We begin with a 68-residue minibinder that rests two helices against a largely helical surface of its target, an OmpH family outer membrane protein from Bacteroidota.

Target sequence: MKKSIIISLCIAFSFSLFAQTNDVPKFGHINKQDVFSLMPEADAAMKELEALLLNYKVESKKLEEEFTKKQQDYVANQATLDAAIKKYRETELQRLYASIEEFSKNADEALKKRQSELLAPIEAKINDAIKTIGDENGFIYIFDVTTPGTFAYMSTKSVDILPLVKQKLNLK

Starting binder: GISFEELYEIYKKNYKNVSPSNLLSFLKADSDILKRLADEVEKEAKETGDEQIKRNVKFIRKILKIRQ

Predicted structure:
């Protein structure tokens, strides 16, 4: 009776050790801003947005200079103009000002749209790499830690997957 | 263009984060204004050792490098 109990306990203990080694959950984390900052596509996107913004600044400056010149000419000459001509000139200035506001609005909308078009595929590529790494390496969760203060605590046992993402995306 | 004070307020309103989500706000700033922001944020990074603040400096400096 005692020998049978001891043998049964040894078998159960060995089985528990084997099962425990196969069930350890794996958690990782990634800062997506670090990934983005290493991607050539991100550099290209920033260069394109910068060039587009510069083009809009040049055009806006031309429109503003035209308005300023016409406004100064009106102020300098209005005392010699009859009421009908003054009204026409004031309407011309109002129309030009409205055109400047319309251009500014259209440029801002175009910049926002282009940013979304350029950044969306970059984020998708980052997210796809994270998913693939999670699947291939048996991670239960890979947490996005880009926003500071999201977690009260993160152990050093959490795996920073940045090296794996860099390898997957061939980043330096 | 945007003043340093306006840009610093945008930076603070974004929880001291410079990232792809607020990229256009920083691209609109002139280079001298961005350089001033980078210098101030770098000073804070050295004083605190905060990793996110270090990332902010790198991102602003990357914008300035692209302009060259």
């Amino acid at each position: 009776m005692k020998k049978s109990i001891i043998i049964s306990l040894c078998i159960a203990f060995s089985f528990s050790l084997f099962a425990q080694t196969n069930d350890v959950p794996k958690f990782g984390h990634i800062n997506k801003q670090d990934v983005f900052s290493l991607m050539p596509e991100a550099d290209a996107a920033m260069k394109e947005l910068e060039a587009l913004l510069l083009n809009y600044k040049v055009e806006s400056k031309k429109l503003e200079e035209e308005f300023t010149k016409k406004q100064q000419d009106y102020v300098a000459n209005q005392a010699t103009l009859d009421a009908a001509i003054k009204k026409y000139r004031e309407t011309e200035l109002q129309r030009l000002y409205a055109s400047i506001e319309e251009f500014s609005k259209n440029a801002d909308e175009a910049l926002k749209k282009r940013q979304s078009e350029l950044l969306a595929p970059i984020e998708a590529k980052i997210n796809d790499a994270i998913k693939t790494i999670g699947d291939e390496n048996g991670f239960i969760y890979i947490f996005d830690v880009t926003t500071p203060g999201t977690f009260a605590y993160m152990s050093t046992k959490s795996v920073d997957i940045l090296p794996l993402v860099k390898q997957k995306l061939n980043l330096k | 263009g945007i003043s340093f004070e306006e840009l610093y307020e945008i930076y603070k309103k974004n929880y001291k984060n410079v990232s792809p989500s607020n990229l256009l706000s920083f691209l609109k700033a002139d280079s001298d204004i961005l350089k001033r922001l980078a210098d101030e944020v770098e000073k804070e990074a050295k004083e605190t050792g905060d990793e996110q603040i270090k990332r902010n400096v790198k991102f602003i400096r990357k914008i300035l490098k692209i302009r060259q």

From binder helix 2, L23, L24 and L27 lie against target M46, L111 and L49, respectively. From helix 4, F59 meets target F36, while R55, K62 and R67 form salt bridges with target D34, D43 and E50. All structures and binding effects here are computed predictions, not laboratory measurements.

Each mutant carries substitutions in the binder and is compared with the parent sequence, the best design so far.

## Mutant 1: N17Y, L24K

For N17Y with L24K, the prediction is a large loss of affinity. Y17 settles against target Q33, but K24 keeps only target L111, giving up leucine's contacts with K112 and Q115. A positive charge probably suits this spot poorly, although the tyrosine may share the blame.

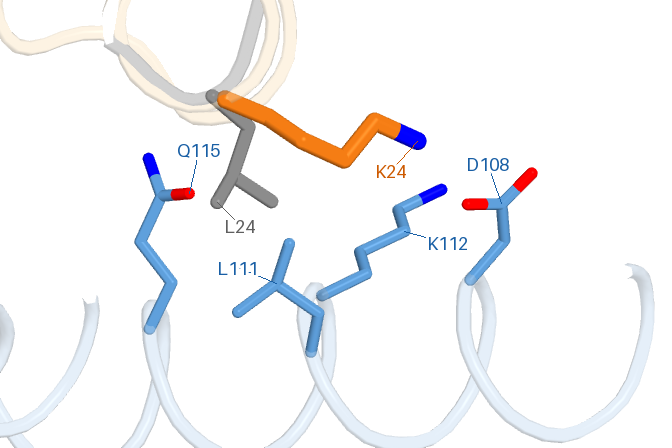
L24K near target L111, K112 and Q115, with the old side chain gray, the new one orange and target residues blue. Here and below, any dashes link polar atoms that lie close in one sampled model; the text counts only contacts that most of the models share.

## Mutant 2: L24M, L27F, K62Y

Given L24M, L27F and K62Y, we expect the mutant to fall far short of the parent sequence. Both leucines sat on hydrophobic target side chains, and K62 paired with target D43. The mutant has no reliable placement, so we cannot trace what goes wrong.

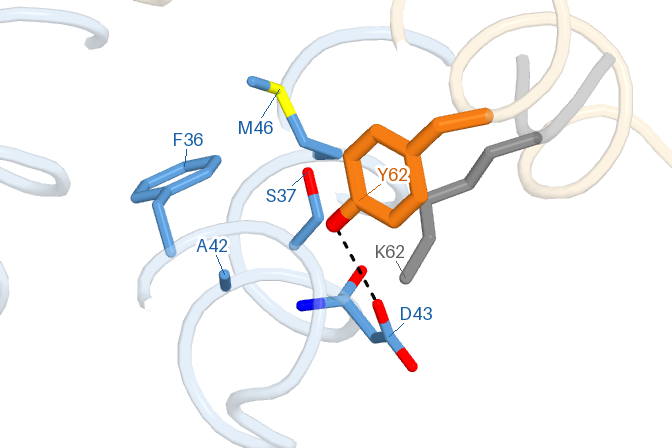
K62Y near target S37, D43 and M46.

## Mutant 3: R67F

The R67F mutant engages the target far less strongly in the model. Phenylalanine still leans on target E50 but cannot replace arginine's salt bridge, which suggests that charge matters here. Binder D30 also loses its pairing with target K57.

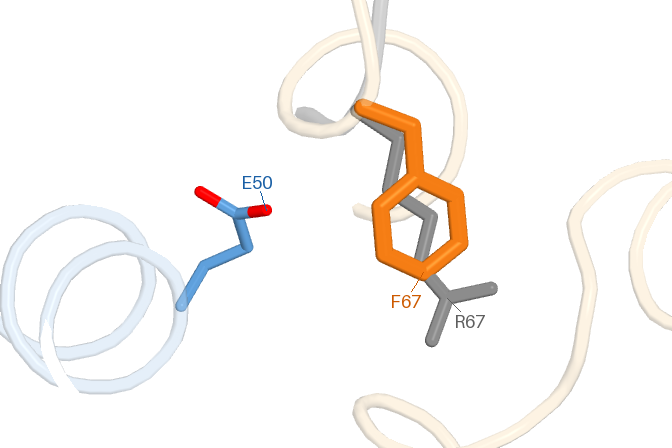
R67F beside target E50.

## Mutant 4: P20V

Swap in P20V and predicted binding stays about the same. Valine, also compact and nonpolar, preserves proline's contact with target F36. A backbone hydrogen bond to target Q115 appears here as one disappears at binder L24. We keep proline.

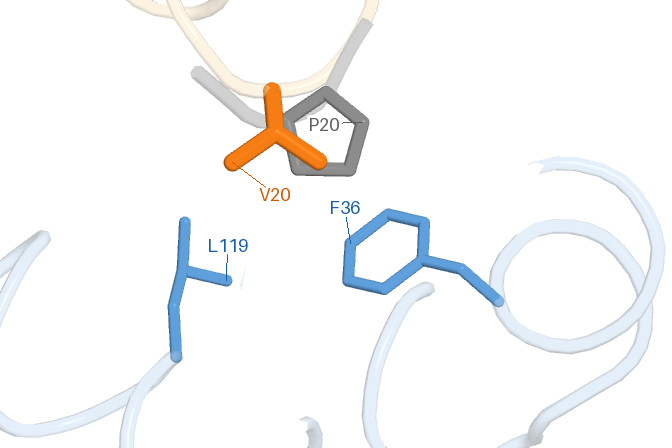
P20V near target F36 and L119.

## Mutant 5: V18G, Q52N

For V18G with Q52N, the prediction is essentially unchanged affinity. Both positions lose hydrogen bonds to target Q33, though the shorter N52 still rests on target P148. Those bonds seem dispensable, but neither substitution is adopted here.

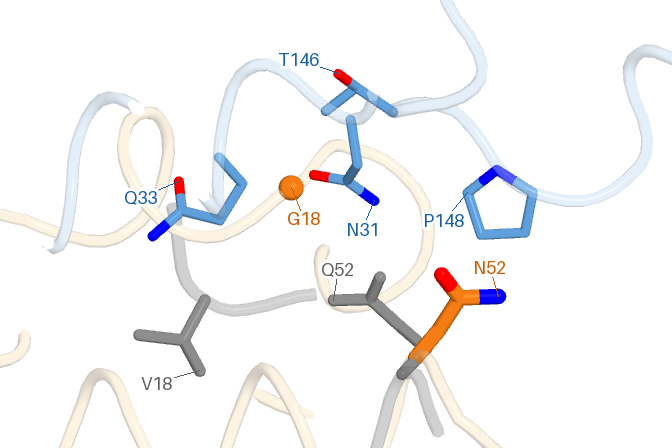
Q52N and V18G near target Q33, T146 and P148.

## Mutant 6: S21N, L23F, Q52N

Given S21N, L23F and Q52N, binding is expected to fall well below the parent's, and the model finds no convincing arrangement. S21 had no stable contact, and Q52N was just tolerated. Suspicion therefore falls on the ring replacing L23 against target M46, though this mutant cannot isolate it.

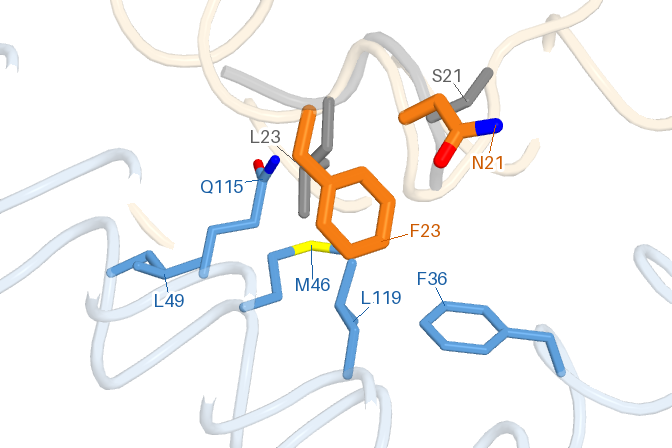
L23F and S21N near target F36, M46 and Q115.

## Mutant 7: K28L, K62Y, I66Y

The mutant with K28L, K62Y and I66Y is predicted to bind much more weakly. It removes the lysines that paired with target D108 and D43, and adds bulk where I66 met target M46 and K47. Without a dependable structure, we cannot separate these effects.

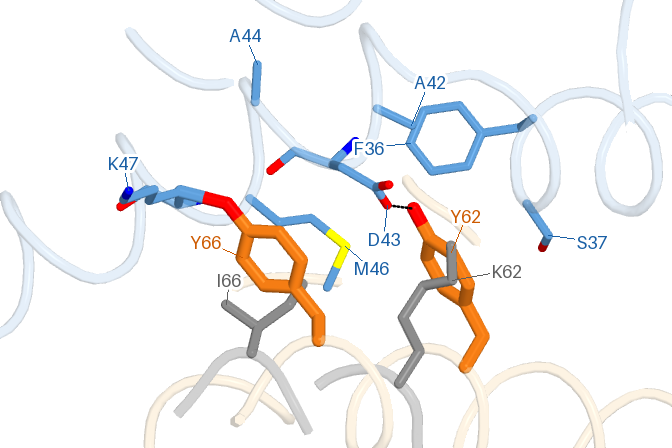
I66Y and K62Y near target D43, M46 and K47.

## Mutant 8: K62L

Swap in K62L alone and we get a far weaker predicted binder, with no clear docking position. Lysine paired with target D43, hydrogen-bonded to the S37 backbone and lay against M46. Leucine's side chain can offer only nonpolar contact, so the charged tip is probably an anchor.

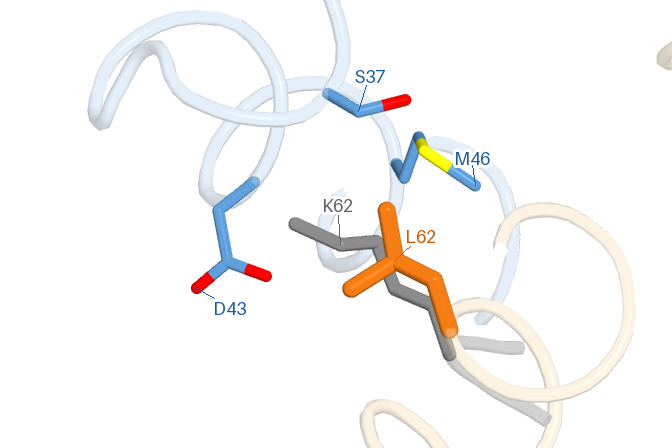
K62L near target S37, D43 and M46.

## Mutant 9: P20V, L23V, R67N

For P20V, L23V and R67N together, the prediction is a steep drop in affinity, and the complex is uncertain. P20V was tolerated alone. Likelier causes are the shorter reach of V23 toward target M46 and the missing charge opposite target E50.

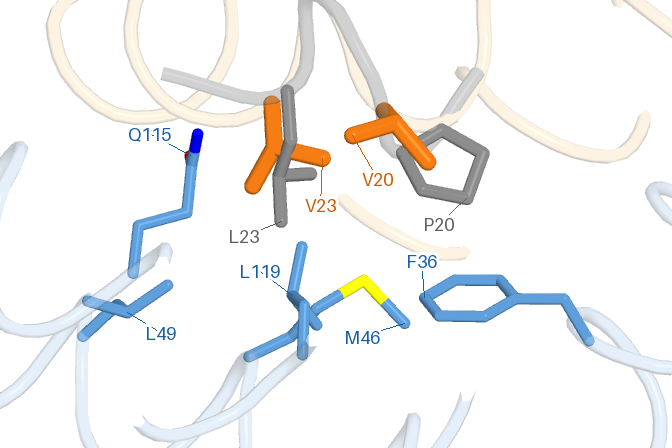
L23V and P20V near target F36, M46 and L49.

## Mutant 10: K28L

Given K28L, we expect binding far below that of the parent sequence. Leucine keeps the contact with target L53 and loses the salt bridge to D108. That bridge may not be the whole story, since a wholly nonpolar side chain now sits near charged target residues.

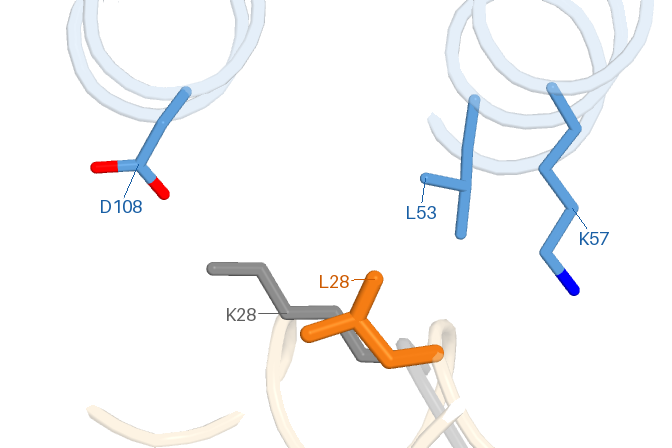
K28L near target L53, K57 and D108.

## Mutant 11: L23K, R67F

The mutant with L23K and R67F engages the target much less strongly in the model, which cannot place it with confidence. R67F was already costly alone. A lysine facing hydrophobic target M46 looks unfavorable too, but its share is unknown.

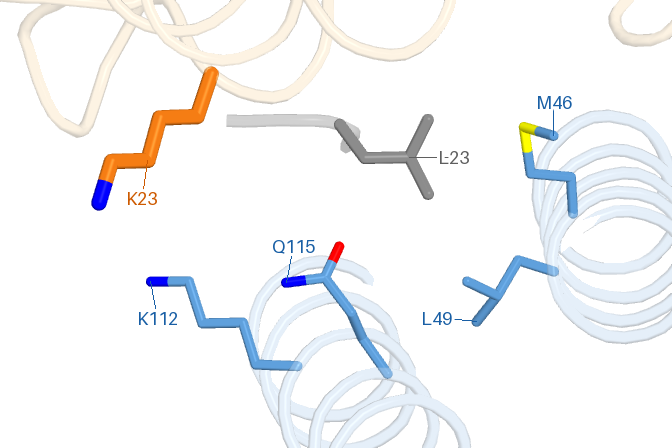
L23K near target M46 and L49, with the mutant laid onto the earlier design's pose.

## Mutant 12: L23I, R55P, R67G

Swap in L23I, R55P and R67G and predicted binding is much weaker. I23 retains target M46 and adds Q115, but the salt bridges from the two arginines to target D34 and E50 vanish. Proline and glycine may also destabilize helix 4.

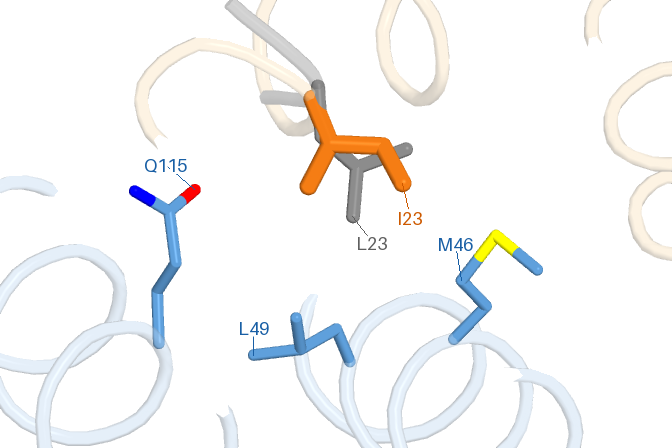
L23I near target M46, L49 and Q115.

## Mutant 13: N17H, L24P

For N17H with L24P, the prediction is a large loss of affinity. H17 picks up target P148, while P24 keeps target L111 and Q115 but loses K112 and the hydrogen bond to Q115. Proline might distort helix 2, though we have not seen either substitution alone.

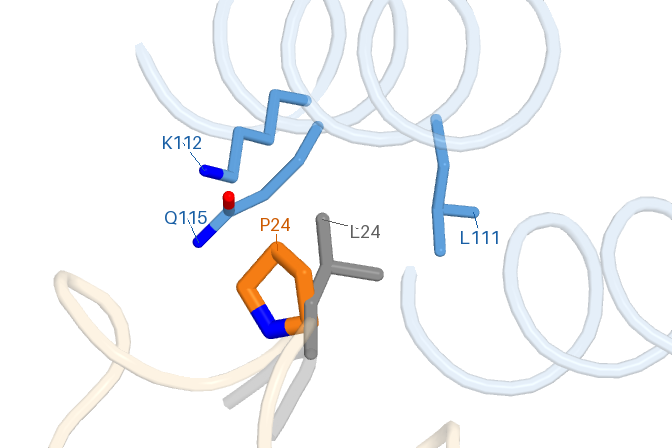
L24P near target L111, K112 and Q115.

## Mutant 14: S19I, P20L, Q52N

Given S19I, P20L and Q52N, the mutant is expected to surpass the parent sequence. Where serine made no lasting contact, I19 lies against target Q33 and F36. L20 leaves F36 and only grazes target Q115, while N52 keeps P148 but drops the hydrogen bond to Q33.

Isoleucine covering an aromatic ring is a plausible source of the gain, though untested alone. We carry all three forward.

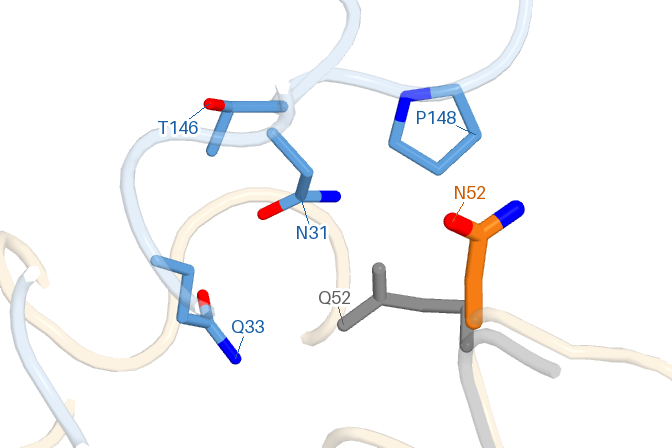
Q52N near target N31, Q33, T146 and P148.

## Mutant 15: L20P, N22L

The mutant with L20P and N22L engages the target more strongly in the model. The restored proline makes a backbone hydrogen bond to target Q115, and position 22 has no persistent contact before or after. Either substitution might help by steadying the start of helix 2. Both enter the parent sequence.

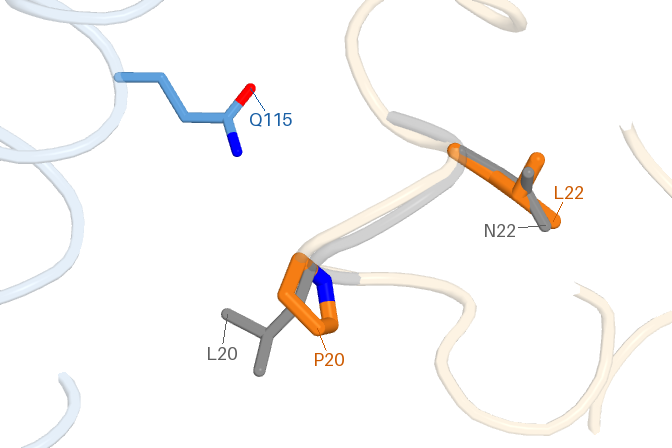
L20P and N22L, shown with target Q115.

## Mutant 16: K16L, N17T, R67Y

Swap in K16L, N17T and R67Y and we have a far weaker predicted binder. The binder's loop loses K16's contact with target P148 and the hydrogen bond N17 had come to make with T147. Y67 merely brushes target E50, with no salt bridge. Any of these losses could contribute.

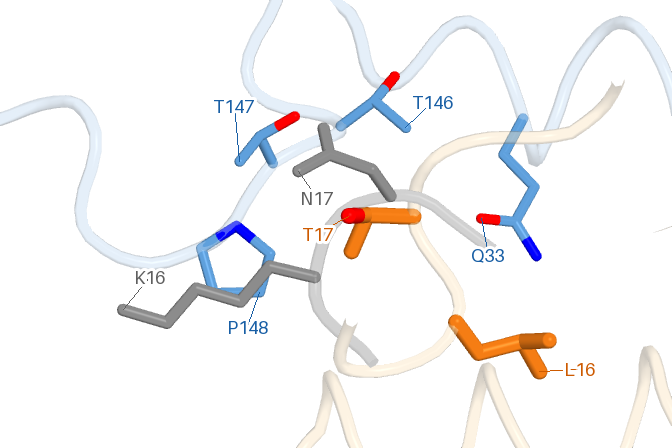
K16L and N17T near target Q33, T147 and P148, with the old binder laid onto the new pose.

## Mutant 17: K28Q

For K28Q, the prediction is a gain of affinity, and we adopt it. Glutamine keeps target L53 and gives up the D108 salt bridge, so that bridge is not essential. Meanwhile, binder L27 reaches target M46, and binder D30 regains its pairing with K57.

Unlike leucine, tried in an earlier parent, glutamine stays polar. Unlike lysine, it would not repel target K57. That combination may explain the gain.

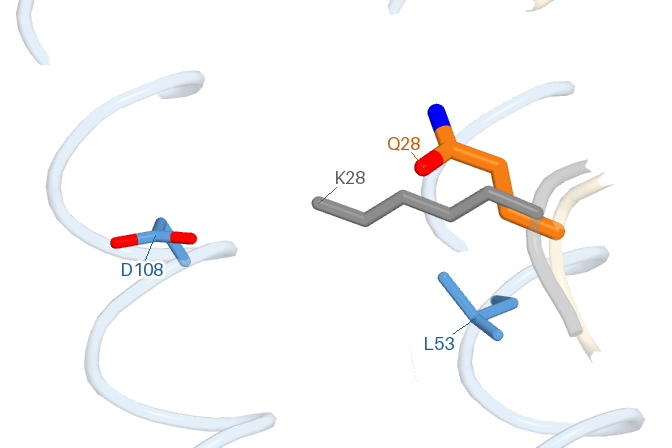
K28Q near target L53 and D108.

## Mutant 18: L23F

Given L23F alone, the mutant is expected to fall far short of the parent sequence, and no trustworthy complex emerges. Leucine fitted against target M46, where a rigid, larger ring is probably hard to accommodate. We keep leucine.

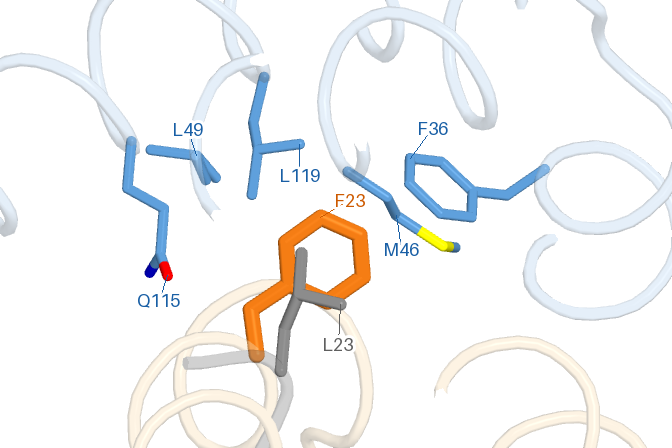
L23F near target F36, M46, L49 and Q115.

## What this target wants

The best design is mutant 17, which carries S19I, N22L, K28Q and Q52N. It is predicted to bind far better than the start, with a confidently modelled interface.

Final binder: GISFEELYEIYKKNYKNVIPSLLLSFLQADSDILKRLADEVEKEAKETGDENIKRNVKFIRKILKIRQ

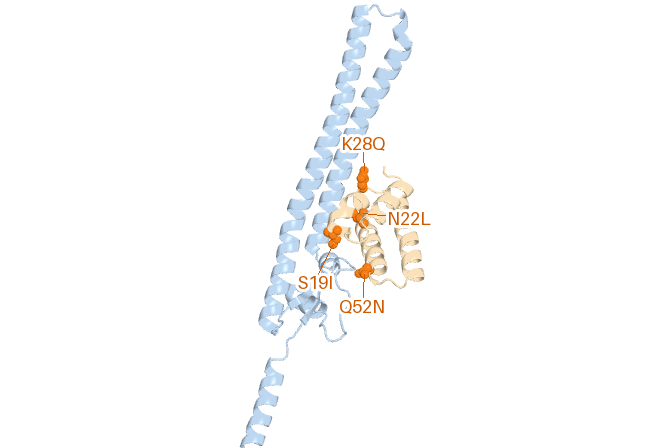
The final complex, with the target pale blue, the binder pale orange and side chains that differ from the start as orange spheres.

The predictions favor a hydrophobic center of well-fitted side chains. Binder I19 and F59 cover target F36, L23 and L27 meet target M46, and L24 reaches target L49 and L111. Around that center, they favor positive binder residues opposite the target's acids: R55 for D34, K62 for D43 and R67 for E50. Single substitutions support the last two most directly.

At binder position 28, neutral, polar glutamine is preferred, while position 20 tolerates some variation. The predictions argue against an aromatic ring at 23, leucine at 28 and removing the charge at 62 or 67. More tentatively, because the evidence comes from combined substitutions, they also discourage lysine or proline in place of the interface leucines.